# Side-chain changes in a nanobody modelled against a bacterial imine deaminase

Target, a bacterial reactive intermediate/imine deaminase: MSMEEIATTAAPAAIGPYSQGIRAGEFVFFSGQIPLTPDGEVVTGAIEVQTRQVMQNMRAVLEAAGLTTSDVVKTTIYLTDLDDFATVNDVYAGYFDEPAPARACVEVAGLPKGVSIEIEWIAWSGRQK

Starting binder, a nanobody (VHH): EVQLVESGGGLVQAGESLRLSCAASGSSSSFIRQGWYRQPPGKQREGVAAIFDDGEIQYAESVKGRFAISKANAKNTVYLQMNSLRPEDTAVYYCKVFQDFKHYWGQGTQVTVSS

Co-folded model of the target and the binder:
């Protein structure tokens, strides 16, 4: 089994020793996304706006893998402030159909570039047959 | 409370087109995601197309290139243009939105495609 790199310019470039995503068999593993535009600009402002950018980045890398948000089976949400969770959850929920992915959400001491949110996820391509 | 009303279904021959409409009322805000679903006879309901509030669109593989989803922001209405219809597209078509952690469905409109 070989690994296939997933890459797109429609999401923030991989700046460092990682890929935007890696396909291994029927599963695709995606790097965490923070609120950056595809051009690398940090999105500031309300947590709602930051979360929307993260979800837009998620769709872009999923599309590069030939997948949609309906193929996501697991997410992990990292927040610097769990008081933001209700607002994050409100935006996040609008991107998924039923059933929603399995999920963890945790508070962390810090995130890259000083952002307030990062989301990583795993997708499964078996439904797409 | 959100209410959805589909229209535009009917009986057509294979190769013909139909345009479905879904009018939403009872919401003061836009929806992040609006979708079309269908339930073929004797089968489970399946996703057909979705449009996001930033204009991004997703399609099921079986309809890519034949169906087009769009919306009219001023009318709070989403459309599904169905071209090159096939007998296997026969189904009840539903629109759905998600708001405040609730899923709202329309009543459904029947599309029947004869060979």
């Amino acid at each position: 089994m070989s690994m296939e790199e997933i890459a797109t310019t429609a999401a923030p470039a991989a700046i460092g020793p990682y890929s935007q995503g890696i396909r291994a068999g029927e599963f695709v593993f995606f790097s965490g996304q923070i609120p950056l535009t595809p051009d690398g600009e940090v999105v500031t402002g309300a947590i709602e706006v930051q979360t929307r950018q993260v979800m837009q980045n998620m769709r872009a890398v999923l599309e590069a893998a030939g997948l949609t948000t309906s193929d996501v089976v697991k997410t992990t949400i990292y927040l610097t402030d769990l008081d933001d969770f209700a607002t994050v959850n409100d935006v996040y929920a609008g991107y998924f159909d039923e059933p929603a992915p399995a999920r963890a959400c945790v508070e962390v001491a810090g995130l890259p570039k000083g952002v307030s949110i990062e989301i990583e996820w795993i997708a499964w391509s078996g439904r797409q047959k | 409370e959100v209410q959805l009303v589909e229209s535009g279904g009917g009986l057509v021959q294979a190769g013909e087109s139909l345009r479905l409409s879904c009018a939403a009322s009872g919401s003061s805000s836009s929806f992040i995601r609006q979708g079309w679903y269908r339930q073929p006879p004797g089968k489970q309901r399946e996703g057909v197309a979705a449009i996001f509030d930033d204009g991004e669109i997703q399609y099921a593989e079986s309809v890519k290139g034949r169906f087009a989803i769009s919306k009219a922001n001023a009318k709070n209405t989403v459309y599904l243009q169905m071209n090159s219809l096939r007998p296997e597209d026969t189904a009840v078509y539903y629109c759905k939105v998600f708001q405040d952690f609730k899923h709202y469905w329309g009543q459904g409109t029947q599309v029947t495609v004869s060979s």

The target site discussed here comprised helical residues R52, Q56, R59, T69, D90, V91, A93, G94 and Y95 and loop residues T68, F96, D97, Q128 and K129. Numbering is sequential along each chain rather than by an antibody scheme. All structures and binding outcomes were computed, not measured. Each round was built on and compared with the working design, the best obtained up to that point.

## Round 1: F52S

Binder F52, in CDR2, had no assignable contacts because the starting design could not be placed reliably on the target. Following F52S, predicted binding was reduced. The serine variant was also unplaced, leaving no structural explanation, and was discarded.

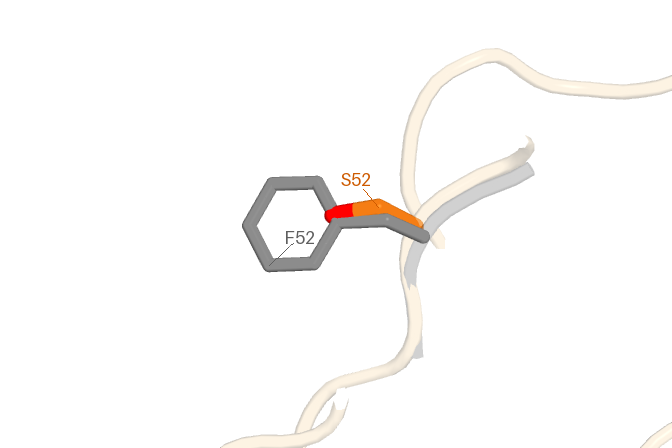
F52S with the old binder laid onto the new pose, the old side chain gray and the new one orange; no target residue, blue in these close-ups, is near enough to be drawn. Here and below, any dashes link polar atoms that lie close in one sampled model; only those that persist from model to model count as bonds in the text.

## Round 2: R33N+D54I

Binder R33 (CDR1) and D54 (CDR2), whose partners were likewise unknown, lost their charges together. Upon R33N+D54I, the complex was predicted to form less readily. No dependable pose emerged to separate the two effects, and neither change was kept.

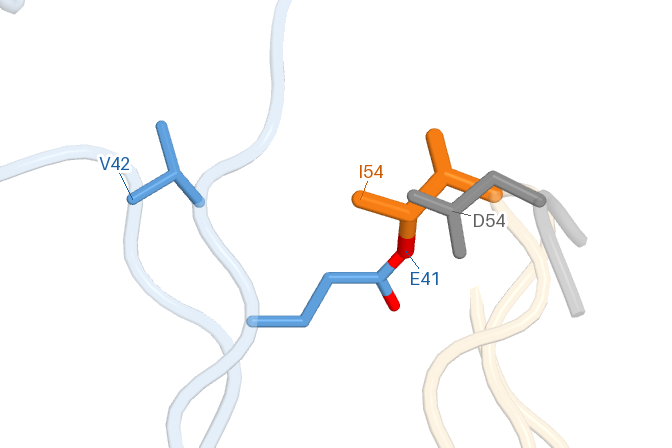
D54I near target E41 and V42, with the old binder laid onto the new pose.

## Round 3: F52Y+D53S

Binder F52 gained a hydroxyl and its CDR2 neighbour D53 became neutral, again with no defined contacts beforehand. Checked in silico, F52Y+D53S looked like a downgrade. Placement remained uncertain, and the starting sequence stayed the working design.

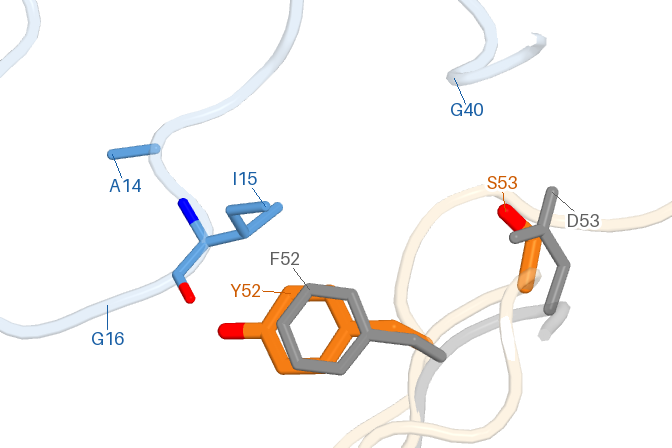
F52Y+D53S near target A14, I15, G16 and G40, with the old binder laid onto the new pose.

## Round 4: E56G+F101G

Binder E56 (CDR2) and F101 (CDR3), neither with established partners, were reduced to glycine. With E56G+F101G installed, the nanobody was predicted to be a superior binder, and both changes were carried forward.

A credible pose now appeared, in which binder G56 grazed target R59 and binder G101 grazed target D90. With so little contact, the benefit probably came from removing an obstruction or freeing the loop backbones, although neither glycine could be credited alone.

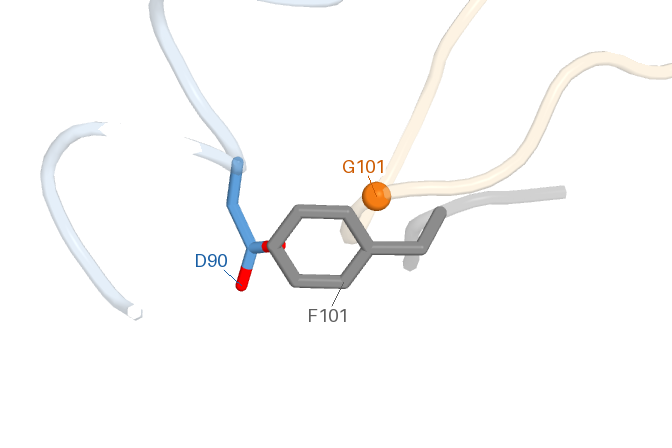
F101G beside target D90, with the old binder laid onto the new pose.

## Round 5: I32L

Binder I32, in CDR1, lay against target R52, V91, G94 and Y95. Following I32L, predicted binding was greatly enhanced, and the change joined the working design.

L32 rested on target G94 and Y95, and neighbouring binder R33 gained a hydrogen bond to the backbone of target G94. Leucine branches farther from the main chain than isoleucine, which may have let CDR1 settle more closely against the helix.

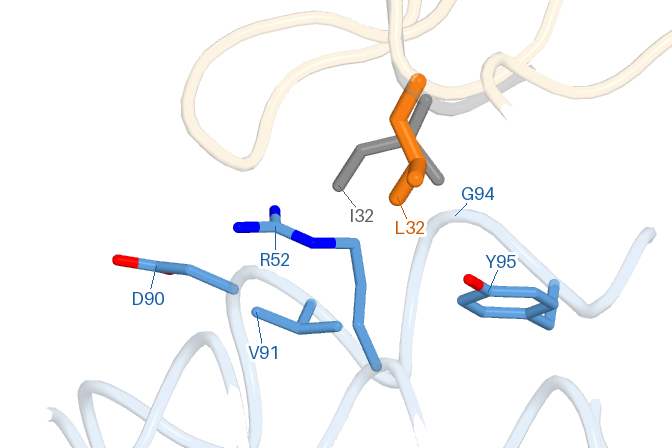
I32L among target R52, D90, V91, G94 and Y95.

## Round 6: Q58E+H103W

Binder Q58 (CDR2) packed against target T68 and T69, hydrogen bonding to the backbone and side chain of T69. Binder H103 (CDR3) only skimmed target A93 and F96. Upon Q58E+H103W, the complex was predicted to form more readily, and both changes were adopted.

E58 preserved the threonine contacts and added packing and a salt bridge with target R59, which lost its bridge to binder D54. W103 lay on target G94, whose lack of a side chain leaves room for a flat ring. Either change could have supplied the gain.

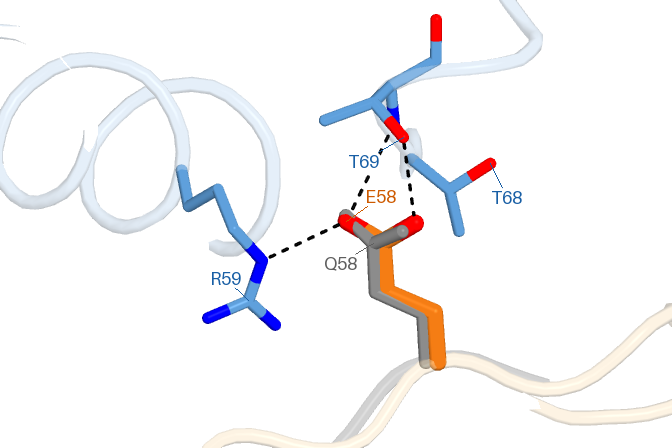
Q58E beside target R59, T68 and T69.

## Round 7: L32D

In the working design, binder L32 now covered target V91 as well as G94 and Y95. Checked in silico, L32D looked like a major downgrade and was rejected.

D32 traded that packing for a salt bridge with target R52. Binder D54 regained its bridge to target R59, but the bridges from binder D53 to target R52 and binder K96 to target D97 disappeared, as did binder E58's packing on R59. A carboxylate was probably a poor cover for this nonpolar patch and may have competed with D53.

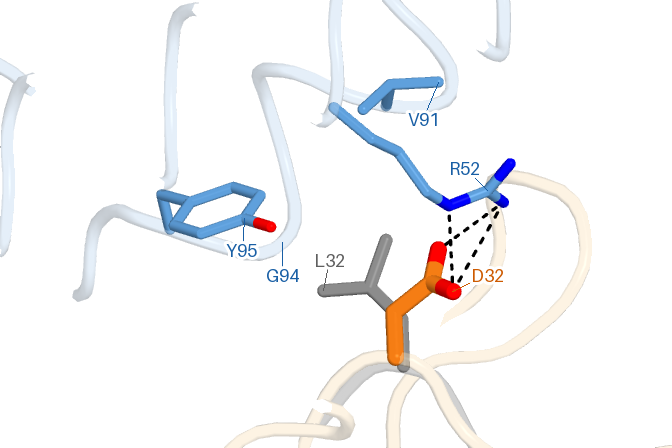
L32D among target R52, V91, G94 and Y95.

## Round 8: L32F+G101D

Binder L32 sat on target V91, G94 and Y95, while binder G101 lay at the fringe of target D90. With L32F+G101D installed, the nanobody was predicted to be an inferior binder, so the pair was dropped.

F32 kept target G94 and Y95 but missed V91, and D101 brought a negative charge close to target D90. Binder R33 lost its hydrogen bond to target G94, and binder E58 its bridge to target R59. New polar contacts, from binder D54 to target Q56 and R59 and from binder K96 to target E98, did not compensate. Ring bulk, charge repulsion or both may have been responsible.

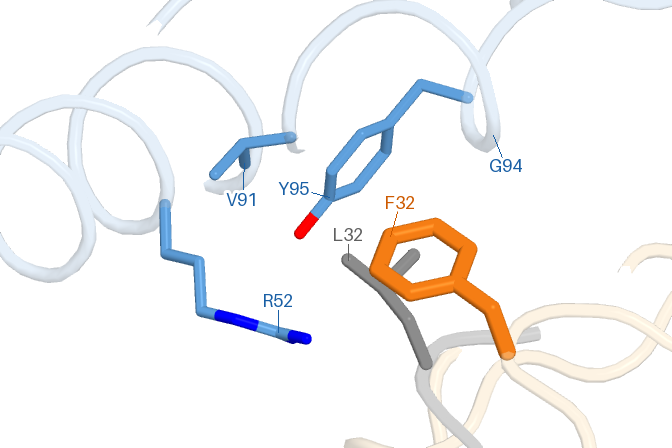
L32F among target R52, V91, G94 and Y95.

## Round 9: R33K+F52L

Binder R33 hydrogen bonded to the backbone of target G94 and Y95 and formed a salt bridge with target D97. Binder F52 leaned on target R59 and Y95. Following R33K+F52L, predicted binding was sharply reduced, and neither change was retained.

The variant could no longer be placed reliably. Lysine keeps the charge but lacks arginine's planar array of hydrogen-bond donors, and leucine lacks an aromatic face, so either loss could have mattered.

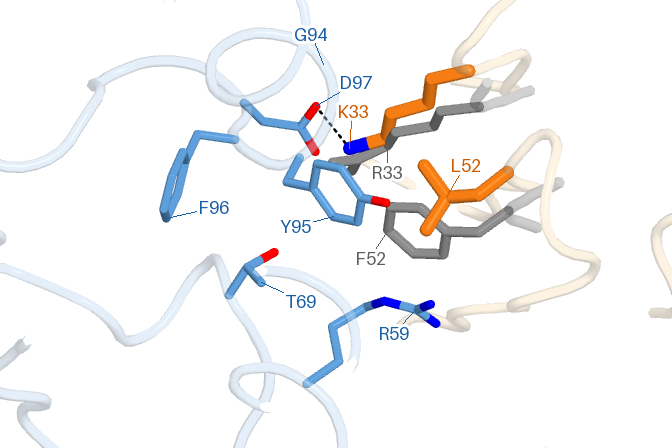
R33K+F52L with target R59, T69, G94, Y95, F96 and D97.

## Round 10: D54E+Y59S

In CDR2, binder D54 rested against target Q56, and binder Y59 scarcely reached target T68. Upon D54E+Y59S, the complex was predicted to form about as readily, and the working design was left unchanged.

E54 kept the packing and added a salt bridge with target R59, while S59 remained marginal. Target R59 was already paired with binder E58, so another acid may have added little, though opposing effects of the two changes could not be excluded.

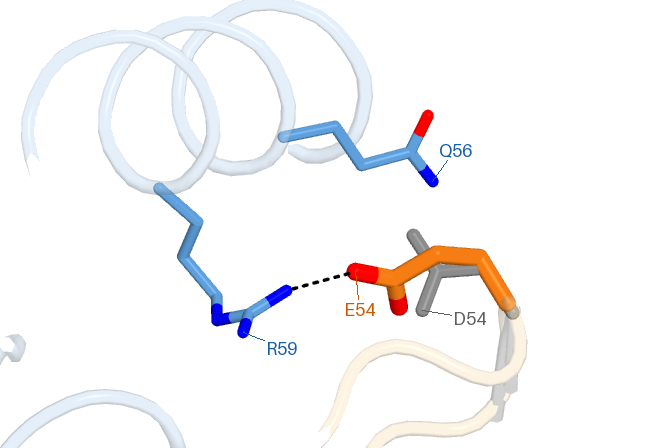
D54E beside target Q56 and R59.

## Round 11: F98V

Binder F98, in CDR3, spread across target D90, A93 and G94. Checked in silico, F98V looked like a severe downgrade and was set aside.

V98 reached only target G94. Binder W103 shifted from target G94 to target E98, and binder E58 lost its packing and backbone hydrogen bond at target T69. The broad ring probably both covered the small helix residues and steadied the binder's overall orientation.

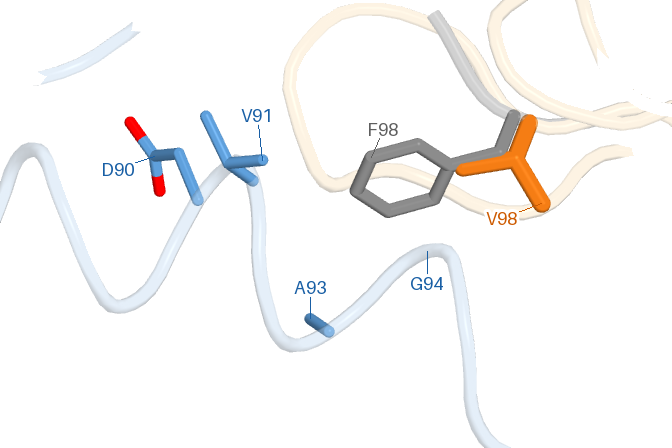
F98V beside target D90, V91, A93 and G94.

## Round 12: D53R+G101R

Binder D53 formed a salt bridge with target R52, and binder G101 made only glancing contact with target D90. With D53R+G101R installed, the nanobody was predicted to be a far inferior binder, and both changes were discarded.

R53 faced the like charge of target R52. R101 packed and paired with target D90, but binder F98 lost contact with that residue, and binder R33 lost its hydrogen bond to target G94. Repulsion at position 53 was a plausible cause, as was crowding at position 101.

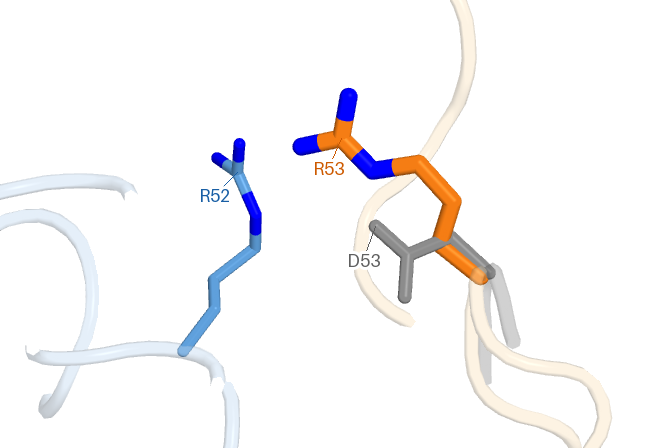
D53R beside target R52.

## Round 13: R33G+G56P

Binder R33 engaged target D97 and the backbone of G94 and Y95, whereas binder G56 just brushed target R59. Following R33G+G56P, predicted binding was strongly reduced, and the pair was rejected.

No trustworthy pose remained. Glycine removed the arginine's polar interactions and proline restricted the CDR2 backbone, but their contributions could not be separated.

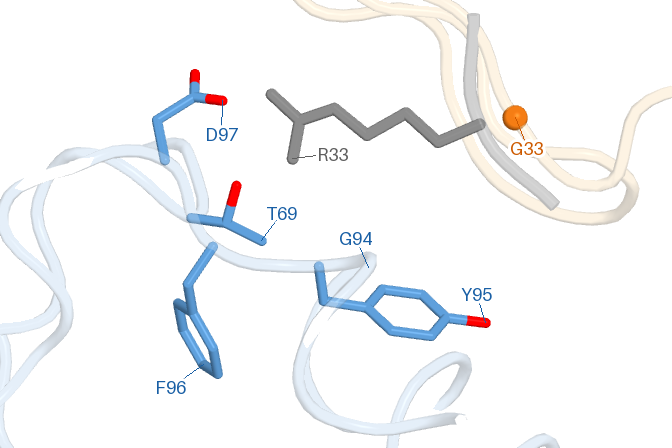
R33G with target T69, G94, Y95, F96 and D97, the variant laid onto the earlier design's pose.

## Round 14: G56D

Binder G56, at the edge of target R59, was changed alone. Upon G56D, the complex was predicted to form much less readily, so glycine stayed.

D56 packed against target R59 and formed a salt bridge with it, but binder E58 lost its packing and hydrogen bonding at target T69. Together with the earlier glutamate and proline variants, this suggested that CDR2 needed glycine's small size or backbone freedom to seat E58.

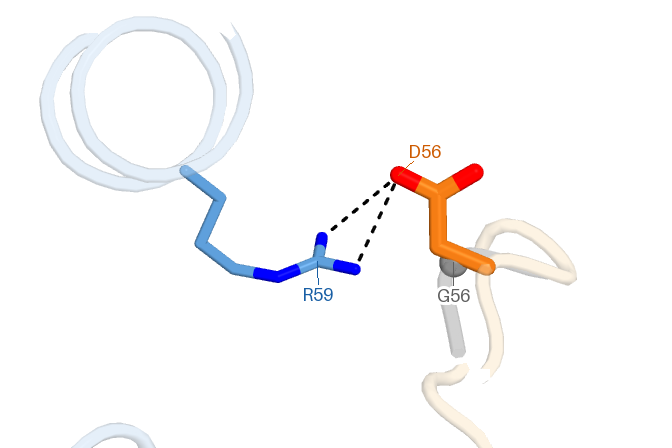
G56D beside target R59.

## Round 15: R33L

Binder R33, the partner of target G94, Y95 and D97, was replaced alone with a nonpolar residue. Checked in silico, R33L looked like a large downgrade and was not kept.

The binder again lacked a reliable placement. Leucine could neither donate side-chain hydrogen bonds to the carbonyls at the helix end nor pair with target D97. The result pointed to arginine as an anchor, consistent with the paired variants containing asparagine, lysine or glycine.

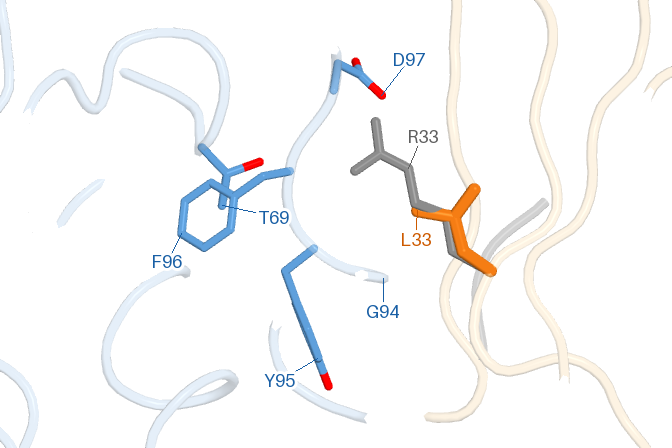
R33L with target T69, G94, Y95, F96 and D97.

## Round 16: F52W

Binder F52 packed against target R59 and Y95. With F52W installed, the nanobody was predicted to be a much poorer binder, and phenylalanine was retained.

W52 touched the same residues, but binder L32, R33 and D53 lost their respective contacts with target V91, G94 and R52. Binder D54 gained a bridge to target R59, and binder W103 a hydrogen bond to the backbone of target A93. The larger ring probably pushed its neighbours out of place.

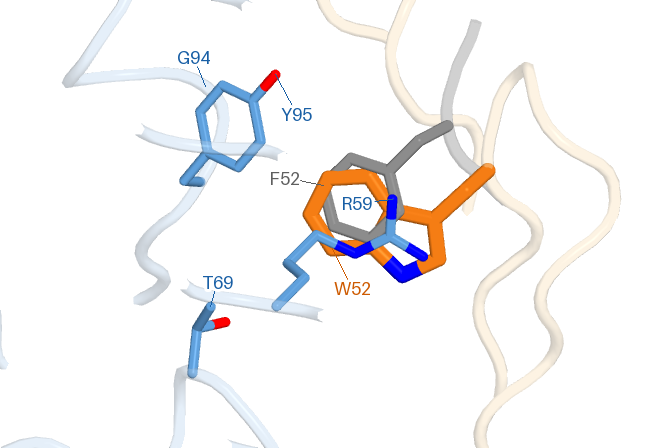
F52W with target R59, T69, G94 and Y95.

## Round 17: L32W

Binder L32 occupied the patch formed by target V91, G94 and Y95. Following L32W, predicted binding was greatly reduced, and the change was rejected.

W32 left the patch to lie against target R52, while binder D54 gained a bridge to target R59. The indole was probably too large, in keeping with a site that suited leucine's shape better than the other residues tried.

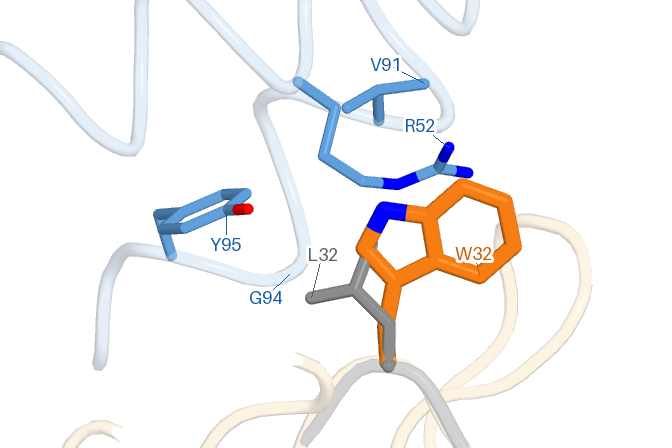
L32W among target R52, V91, G94 and Y95.

## The final design and what the target favors

The best design was that of round 6, carrying I32L+E56G+Q58E+F101G+H103W. It had a confidently modelled interface and was predicted to bind far better than the starting nanobody.

Final sequence: EVQLVESGGGLVQAGESLRLSCAASGSSSSFLRQGWYRQPPGKQREGVAAIFDDGGIEYAESVKGRFAISKANAKNTVYLQMNSLRPEDTAVYYCKVFQDGKWYWGQGTQVTVSS

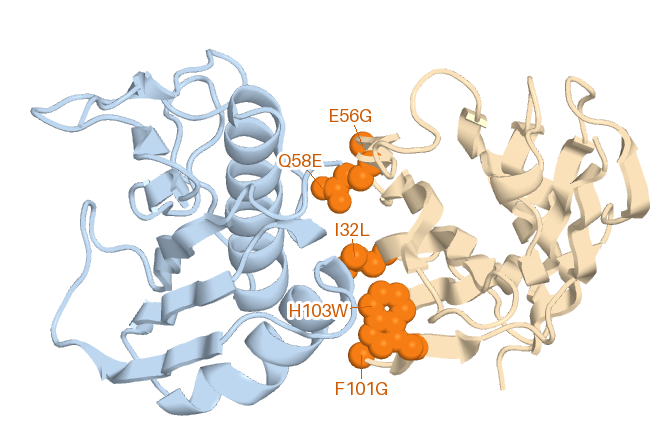
The whole final complex, with the target pale blue, the binder pale orange and the side chains that differ from the start as orange spheres.

The predictions favored close coverage of the helix end around target G94 and Y95. Binder position 32 was best served by leucine, and position 98 by a broad phenylalanine ring, with W103 alongside. Binder R33 was the apparent polar anchor, engaging the target backbone and D97. Framework Y37 and CDR3 K96 of the binder also contacted target D97, although neither was varied.

In CDR2, the models favored phenylalanine at 52 against target R59 and Y95, aspartate at 53 opposite target R52, and glutamate at 58 linking target R59 and T69, beside a backbone hydrogen bond from binder I57 to R59. Glycine was preferred at binder 56 and accompanied the best designs at 101. Support for D53, E58, G101 and W103 came only from paired changes.

The predictions argued against replacing binder R33, shrinking F98, enlarging F52 or putting charge or a large ring at position 32, and more tentatively against like charges facing target R52 or D90. They gave no advantage to a new salt bridge that came at the expense of existing packing and backbone hydrogen bonds.